The target is a cupin type-2 domain-containing protein: MILNSEAIKPFDFDGLSIRDFTATLNTSSSLAHIRVLPHTSHRRAWSKESDKYYYVISGQLQFVLDAVEYTLKAGDVCIVSQGHKFSYANTTETPVDLLLIHTPKFNIDAEIFDE

The starting nanobody, numbered sequentially along its chain: EVQLLESGGGLVQAGDSLRLSCAASGRPISRYNVGWFRQAPGKEREFVAAISWSGRRTYYADSVKGRFTISRDNAKNTVYLQMNSLKPEDTAIYYCAAVRMYSGSDYDDESEYDYWGQGTQVTVSS

Folding the sequences together gives this model.
């Protein structure tokens, strides 16, 4: 199966632009592209069900994993194991592009966000 | 499934204020993006205001900017529309609508919303 990125409309998730390639598919894992605009953040969260693999396609991202801060650049990977708490922010003036994999497949009902 | 119930409509005079409530049941409103739409007699339903699931982003139709304020109170499982400086042209049935937090990108497009209340009438006399 081939998916054309132009056929997958991105949506806004609280300032993040997400193109979810597997949203309508019955796959064992999920694949999405995320664009993080300048000065945009993902609040602290964790998954009840899935490991998350964040690959930085381009740009520089501040990533907090288990209360420890990291600076990720293009080519870097952050693996957020199931149950581990994370957040991230683009503190730069250029967009950051991420590839995100969930295994097992992303389930929004299993995602817990800090208030 | 989330169920939505609007309240707070009524008959008021031009220049008055009203506060509409959208009470959610069945599921937490904190998991939903919420919008308000309105429909005047003989017109298409139109966008009024929207608030993201997190409350960090709000959107308004040009016709209501500066007069209406959307807000949410997740502890009360409720979204509000504060309507100030009401005009006769604000007369309509007001609908609350919701979509799950991980979908929908056009907050002003009614087709993006999956769950709808029954509506509450607002009538503004001159």
């Amino acid at each position: 199966m081939i998916l054309n990125s132009e056929a997958i409309k991105p949506f806004d998730f609280d300032g993040l632009s997400i193109r979810d390639f597997t949203a309508t598919l019955n796959t064992s894992s999920s694949l999405a592209h995320i664009r993080v605009l300048p000065h945009t953040s993902h609040r602290r969260a964790w998954s009840k069900e899935s490991d998350k693999y964040y690959y930085v396609i381009s740009g520089q991202l501040q990533f907090v994993l288990d209360a420890v801060e990291y600076t990720l650049k293009a080519g870097d990977v952050c693996i957020v194991s199931q149950g581990h708490k994370f957040s991230y922010a683009n503190t730069t003036e250029t967009p950051v592009d991420l590839l995100l994999i969930h295994t097992p497949k992303f389930n929004i009902d299993a995602e817990i966000f800090d208030e | 499934e989330v169920q939505l119930l609007e309240s707070g409509g009524g008959l008021v005079q031009a220049g008055d204020s009203l506060r509409l409530s959208c009470a959610a049941s069945g599921r937490p409103i904190s998991r939903y993006n919420v919008g308000w739409f309105r429909q005047a007699p003989g017109k298409e339903r139109e966008f009024v205001a929207a608030i993201s699931w997190s409350g960090r982003r709000t959107y308004y139709a040009d016709s209501v900017k500066g007069r209406f304020t959307i807000s949410r109170d997740n502890a009360k499982n409720t979204v509000y529309l504060q309507m100030n400086s009401l005009k006769p042209e604000d007369t309509a049935i007001y609908y609350c609508a919701a979509v799950r937090m991980y979908s929908g990108s056009d907050y002003d497009d009614e087709s993006e919303y999956d769950y709808w209340g029954q509506g509450t009438q607002v009538t503004v006399s001159s």

All structures and binding outcomes here are computed predictions rather than measurements.

## Trial 1

The binder's R31 hydrogen-bonds to the target backbone at I108 and E111, M101 rests against target F13, I108 and F113, and S105 against target F11. What does R31K+M101P+S105P do?

Predicted binding is much weaker than for the starting design, which remains the reference, the best design so far. No reliable complex emerges, possibly because the prolines distort the binder's CDR3 loop.

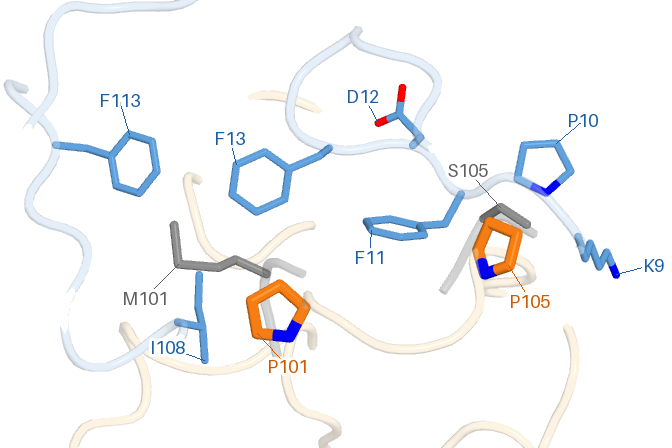
S105P and M101P near target F11, F13 and I108, with old side chains gray, new ones orange and target residues blue. Each close-up shows one of several predicted models, with close polar atoms joined by dashes; the text counts only contacts that most of the models share.

## Trial 2

What if R31V+S103R+Y107W replaces that backbone-binding arginine, along with residues that graze target F11 and D12, respectively?

Predicted affinity is lower. V31 makes no lasting contact, while R103 and W107 only skim the target. Although contacts appear elsewhere, the binder loses bonds from R31, R56 and Y102, which may outweigh them.

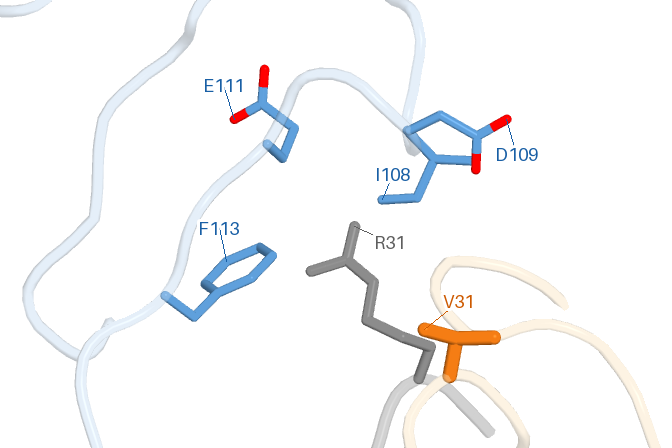
R31V beside target I108, D109 and E111.

## Trial 3

Binder R56 forms a salt bridge with target D14 but lies near the target's positive R43. Binder Y59 brushes target D12, and S105 leans on target F11. How does R56Q+Y59R+S105A fare?

Predicted binding is about the same, so the reference stays. Q56 and A105 touch the target lightly, and R59 has no stable partner. Relief from repulsion may offset the lost salt bridge.

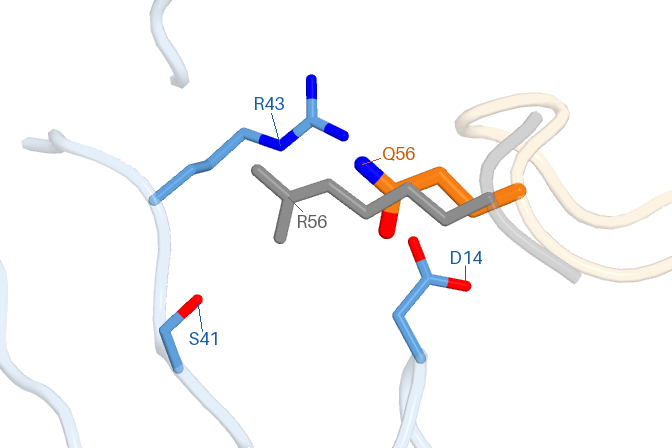
R56Q near target D14 and R43.

## Trial 4

Binder M101 sits among the target's hydrophobic F13, I108 and F113, G104 skims target F11 and D12, and S105 meets F11. What follows from M101V+G104Y+S105Y?

The result is a large predicted loss, with no dependable binding arrangement. Valine may lack methionine's reach, or the tyrosines may crowd the loop.

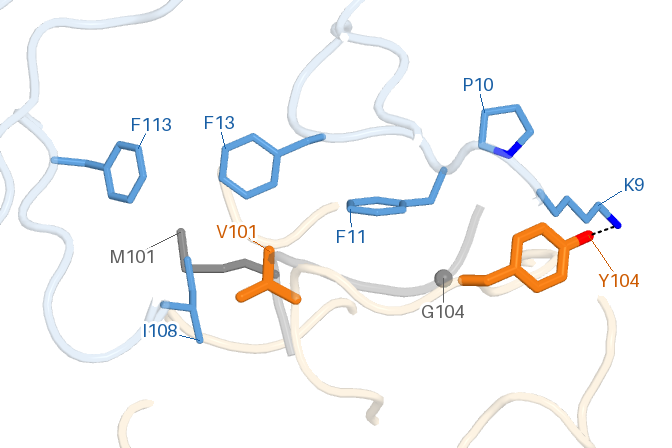
M101V and G104Y near target F11, F13 and I108.

## Trial 5

Y59F+M101D+D106Y alters a light contact with target D12, the same methionine, and a salt bridge to target K9. Which way does binding move?

The variant is predicted to bind far worse and cannot be placed with confidence. Burying aspartate among hydrophobic groups is a plausible cost, as is removing the salt bridge.

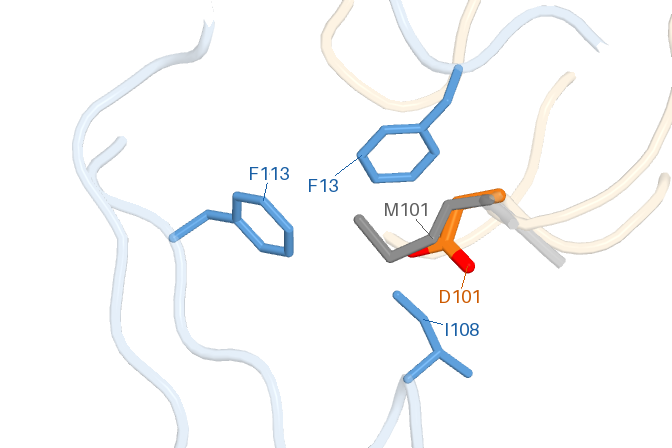
M101D among target F13, I108 and F113.

## Trial 6

Binder R56 lies against target D14 and R43, G104 and Y107 graze target D12, and E112 has no regular partner. What comes of R56N+G104I+Y107W+E112D?

These mutations are predicted to strengthen binding, and all enter the reference. I104 pairs backbone to backbone with target D12, W107 also hydrogen-bonds to D12, and N56 removes a positive charge beside R43. Binder R100 gains a salt bridge to target D109, while S105 shifts to target K9 and P10. Better anchoring along the target's strand may explain the gain.

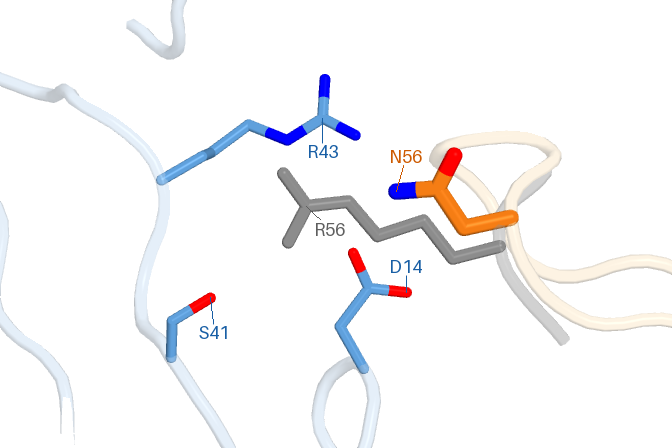
R56N near target D14 and R43.

## Trial 7

Binder S54 hydrogen-bonds to target D14, R57 lies over target D14 and G15, and D106 pairs with target K9. What is the effect of S54A+R57K+D106S?

Predicted affinity is much lower. K57 finds a salt bridge with target D12, but A54 and S106 keep only faint contacts. The lost bonds to D14 and K9 probably matter more than the new one.

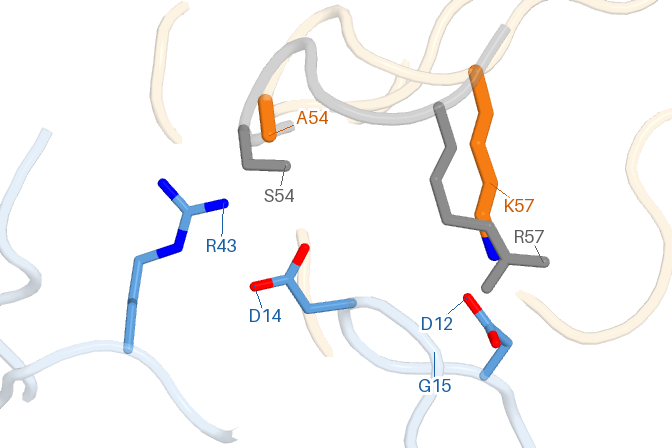
R57K and S54A around target D12, D14 and G15.

## Trial 8

Binder Y102 nestles against target F11, I18, F106 and I108 and hydrogen-bonds to D20. Binder R27 pairs with target D109, R31 holds the target backbone, and R57 covers target D14 and G15. How does R27W+R31K+R57Y+Y102S compare?

It is predicted to weaken binding. Y57 preserves the packing, but W27 disengages, K31 loses the backbone bonds, and S102 retains only target F11 and I108. Any of these losses could contribute.

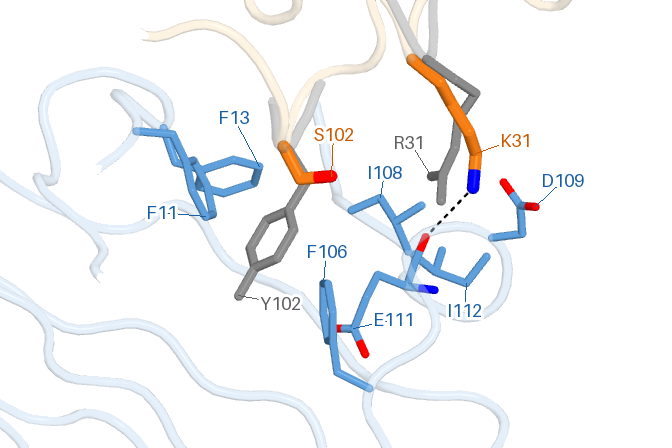
Y102S and R31K near target F11, I108 and E111.

## Trial 9

R27E+R57N+Y102D again changes the partner of target D109, the arginine over D14 and G15, and the tyrosine reaching D20. What happens this time?

Predicted binding is stronger, and this becomes the reference. The contacts do not explain why: E27 has no lasting partner, N57 merely brushes target D14, and D102 keeps only target F11 and I108.

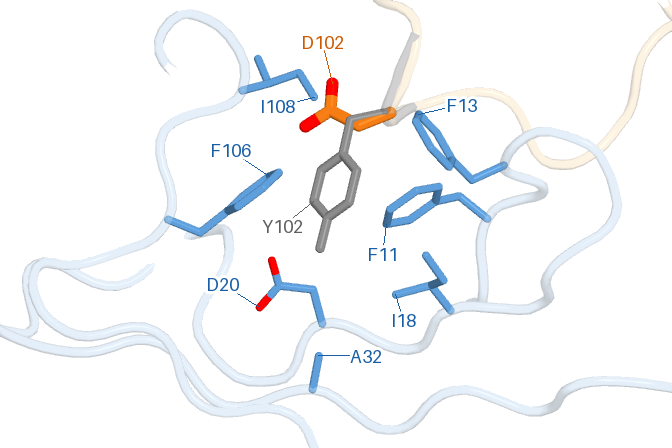
Y102D near target F11, D20 and I108.

## Trial 10

Binder N56 grazes target D14 and R43, D102 meets target F11 and I108, S103 skims F11, and W107 bonds to target D12. Where does N56R+D102Y+S103E+W107Y lead?

It brings a large predicted loss. R56 bonds to target S41, Y107 still bonds to D12, and Y102 adds target F13 and F106 without bonding to D20. E103 finds no partner, and its charge may suit the surface near F11 poorly, though the contacts leave the cause unclear.

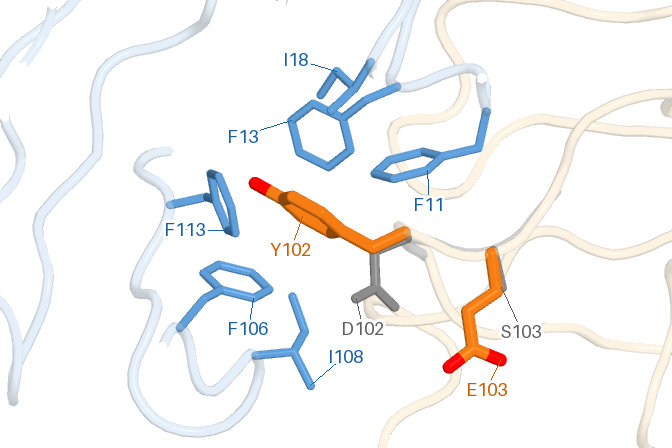
D102Y and S103E near target F11, F13 and F106.

## Trial 11

With binder N57 brushing target D14, D102 against target F11 and I108, and S103 just reaching F11, what does N57R+D102Y+S103W yield?

Predicted affinity is much higher, giving a new reference. Y102 fills the target's hydrophobic patch and bonds to D20 again, while W103 rests on target F11 and A23. Binder R57 and S52 both hydrogen-bond to target D14, R57 to its backbone. Since D102Y also appeared in trial 10, its value probably depends on the accompanying residues.

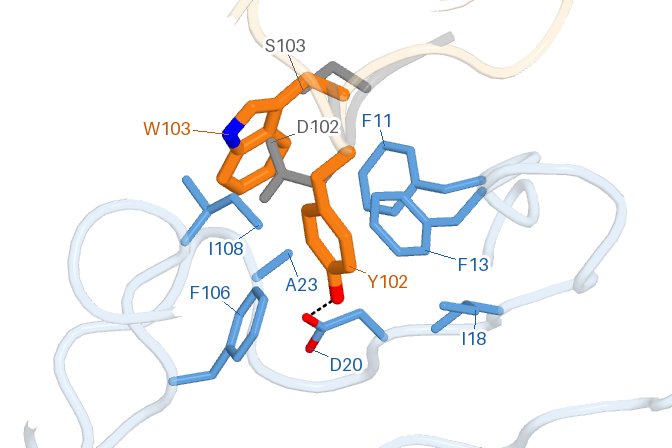
D102Y and S103W near target F11, D20 and A23.

## Trial 12

Binder R31 now bonds to target I108 and D109, S105 touches target K9 and bonds to the P10 backbone, and D106 pairs with K9. What about R31L+S105Y+D106F?

Predicted binding is far weaker. L31 loses hold, Y105 lies along target K9, P10 and F11, and F106 on the binder leans against K9. Added packing apparently cannot replace these polar bonds.

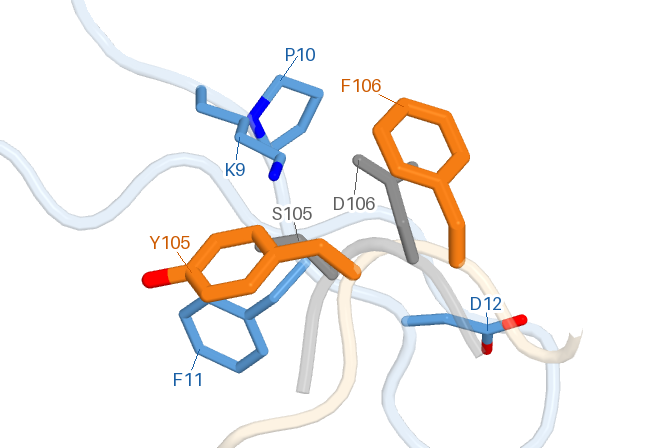
S105Y and D106F beside target K9, P10 and F11.

## Trial 13

Binder S54 and R57 bond to target D14, M101 meets target F13, I108 and F113, and I104 pairs with the target's D12 backbone. How does S54D+R57Q+M101I+I104L turn out?

It is predicted to bind much worse, leaving no trustworthy complex. D54 may repel target D14, and branched isoleucine may fit less well than flexible methionine.

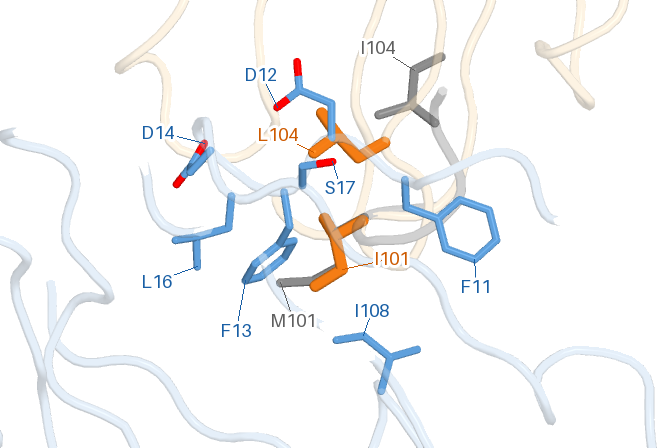
M101I and I104L near target D12, F13 and I108, with the variant laid onto the reference's pose.

## Trial 14

Binder S52 bonds to target D14, Y102 bonds to target D20 from the hydrophobic patch, and the binder's own D109 grazes target K9. What does S52T+Y102F+D109L change?

Predicted affinity is sharply lower, and the binder's placement is uncertain. Phenylalanine lacks the hydroxyl for D20, but trial 9 managed without that bond, so the other mutations may contribute.

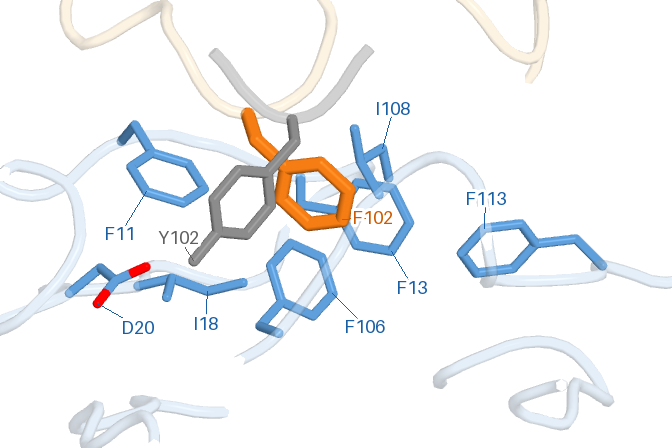
Y102F near target F11, I18 and D20.

## Trial 15

R31H+N56D+I104K+S105M replaces the binder residues bonded to target I108, D109, D12 and P10, plus N56 near target D14 and R43. What results?

The predicted loss is large, with no convincing complex to inspect. Histidine may fall short of arginine's reach, and D56 would bring negative charge near D14.

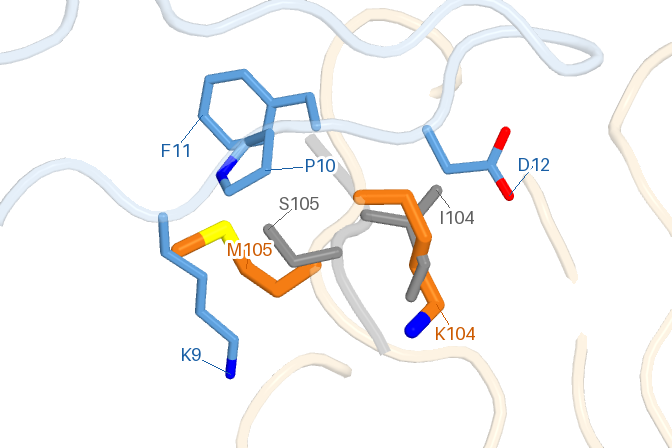
S105M and I104K along target K9 to D12, with the variant laid onto the reference's pose.

## Trial 16

Binder N56 lightly touches target D14 and R43, R100 pairs with target D109, and W107 bonds to target D12. How does binding respond to N56R+R100H+W107Y?

The variant is predicted to bind worse. R56 sits beside the like-charged R43, H100 trades the salt bridge for contact with target I108, and Y107 touches D12 without bonding. Binder R57 and Y102 also lose contacts, so the cost is probably shared.

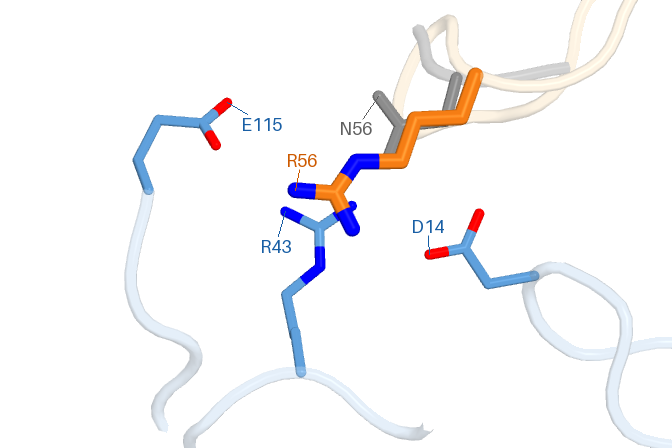
N56R beside target D14 and R43.

## Trial 17

Binder S54 and R57 hydrogen-bond to target D14, while binder D109 skims target K9. What is the outcome of S54Q+R57K+D109N?

It is predicted to weaken binding greatly, and no reliable structure results. As in trials 7 and 13, positions 54 and 57 change together, suggesting that the fit around D14 is sensitive.

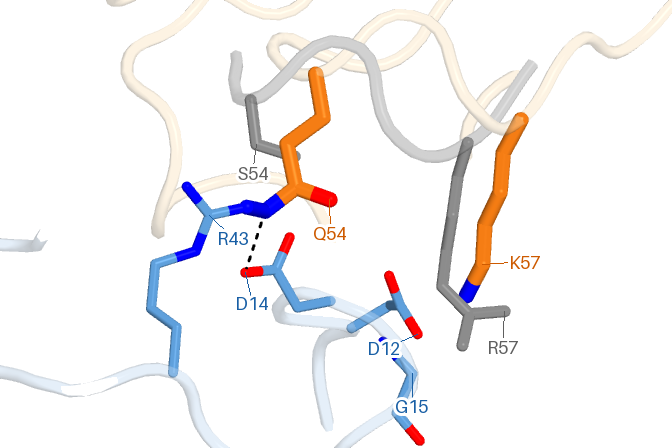
R57K and S54Q around target D12, D14 and G15.

## What the target wants

The best design comes from trial 11 and is predicted to bind far better than the start. It carries R27E+R56N+S103W+G104I+Y107W+E112D: EVQLLESGGGLVQAGDSLRLSCAASGEPISRYNVGWFRQAPGKEREFVAAISWSGNRTYYADSVKGRFTISRDNAKNTVYLQMNSLKPEDTAIYYCAAVRMYWISDWDDESDYDYWGQGTQVTVSS

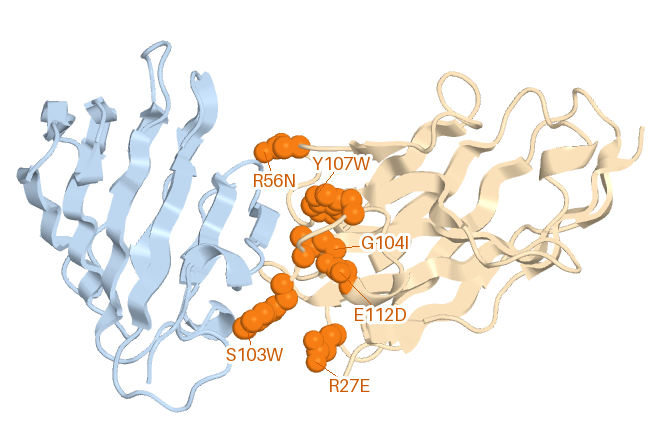
The final complex, with the target pale blue, the binder pale orange and side chains that differ from the start as orange spheres.

No mutation was tried alone, so individual roles are inferred. The predictions favor a hydrophobic center, with binder W53 and flexible M101 against target F13 and F113, and aromatic Y102 and W103 around target F11.

Around that center they favor polar partners. Small S52 and S54, together with R57, hold target D14. The I104 backbone and W107 bond to target D12, S105 and acidic D106 engage target P10 and K9, and basic R31 and R100 pair with target D109.

The predictions lean toward a neutral residue at binder position 56, near target R43. They disfavor combinations that replace binder R31 or M101, change S54 and R57 together, or give up the salt bridge from D106 to target K9.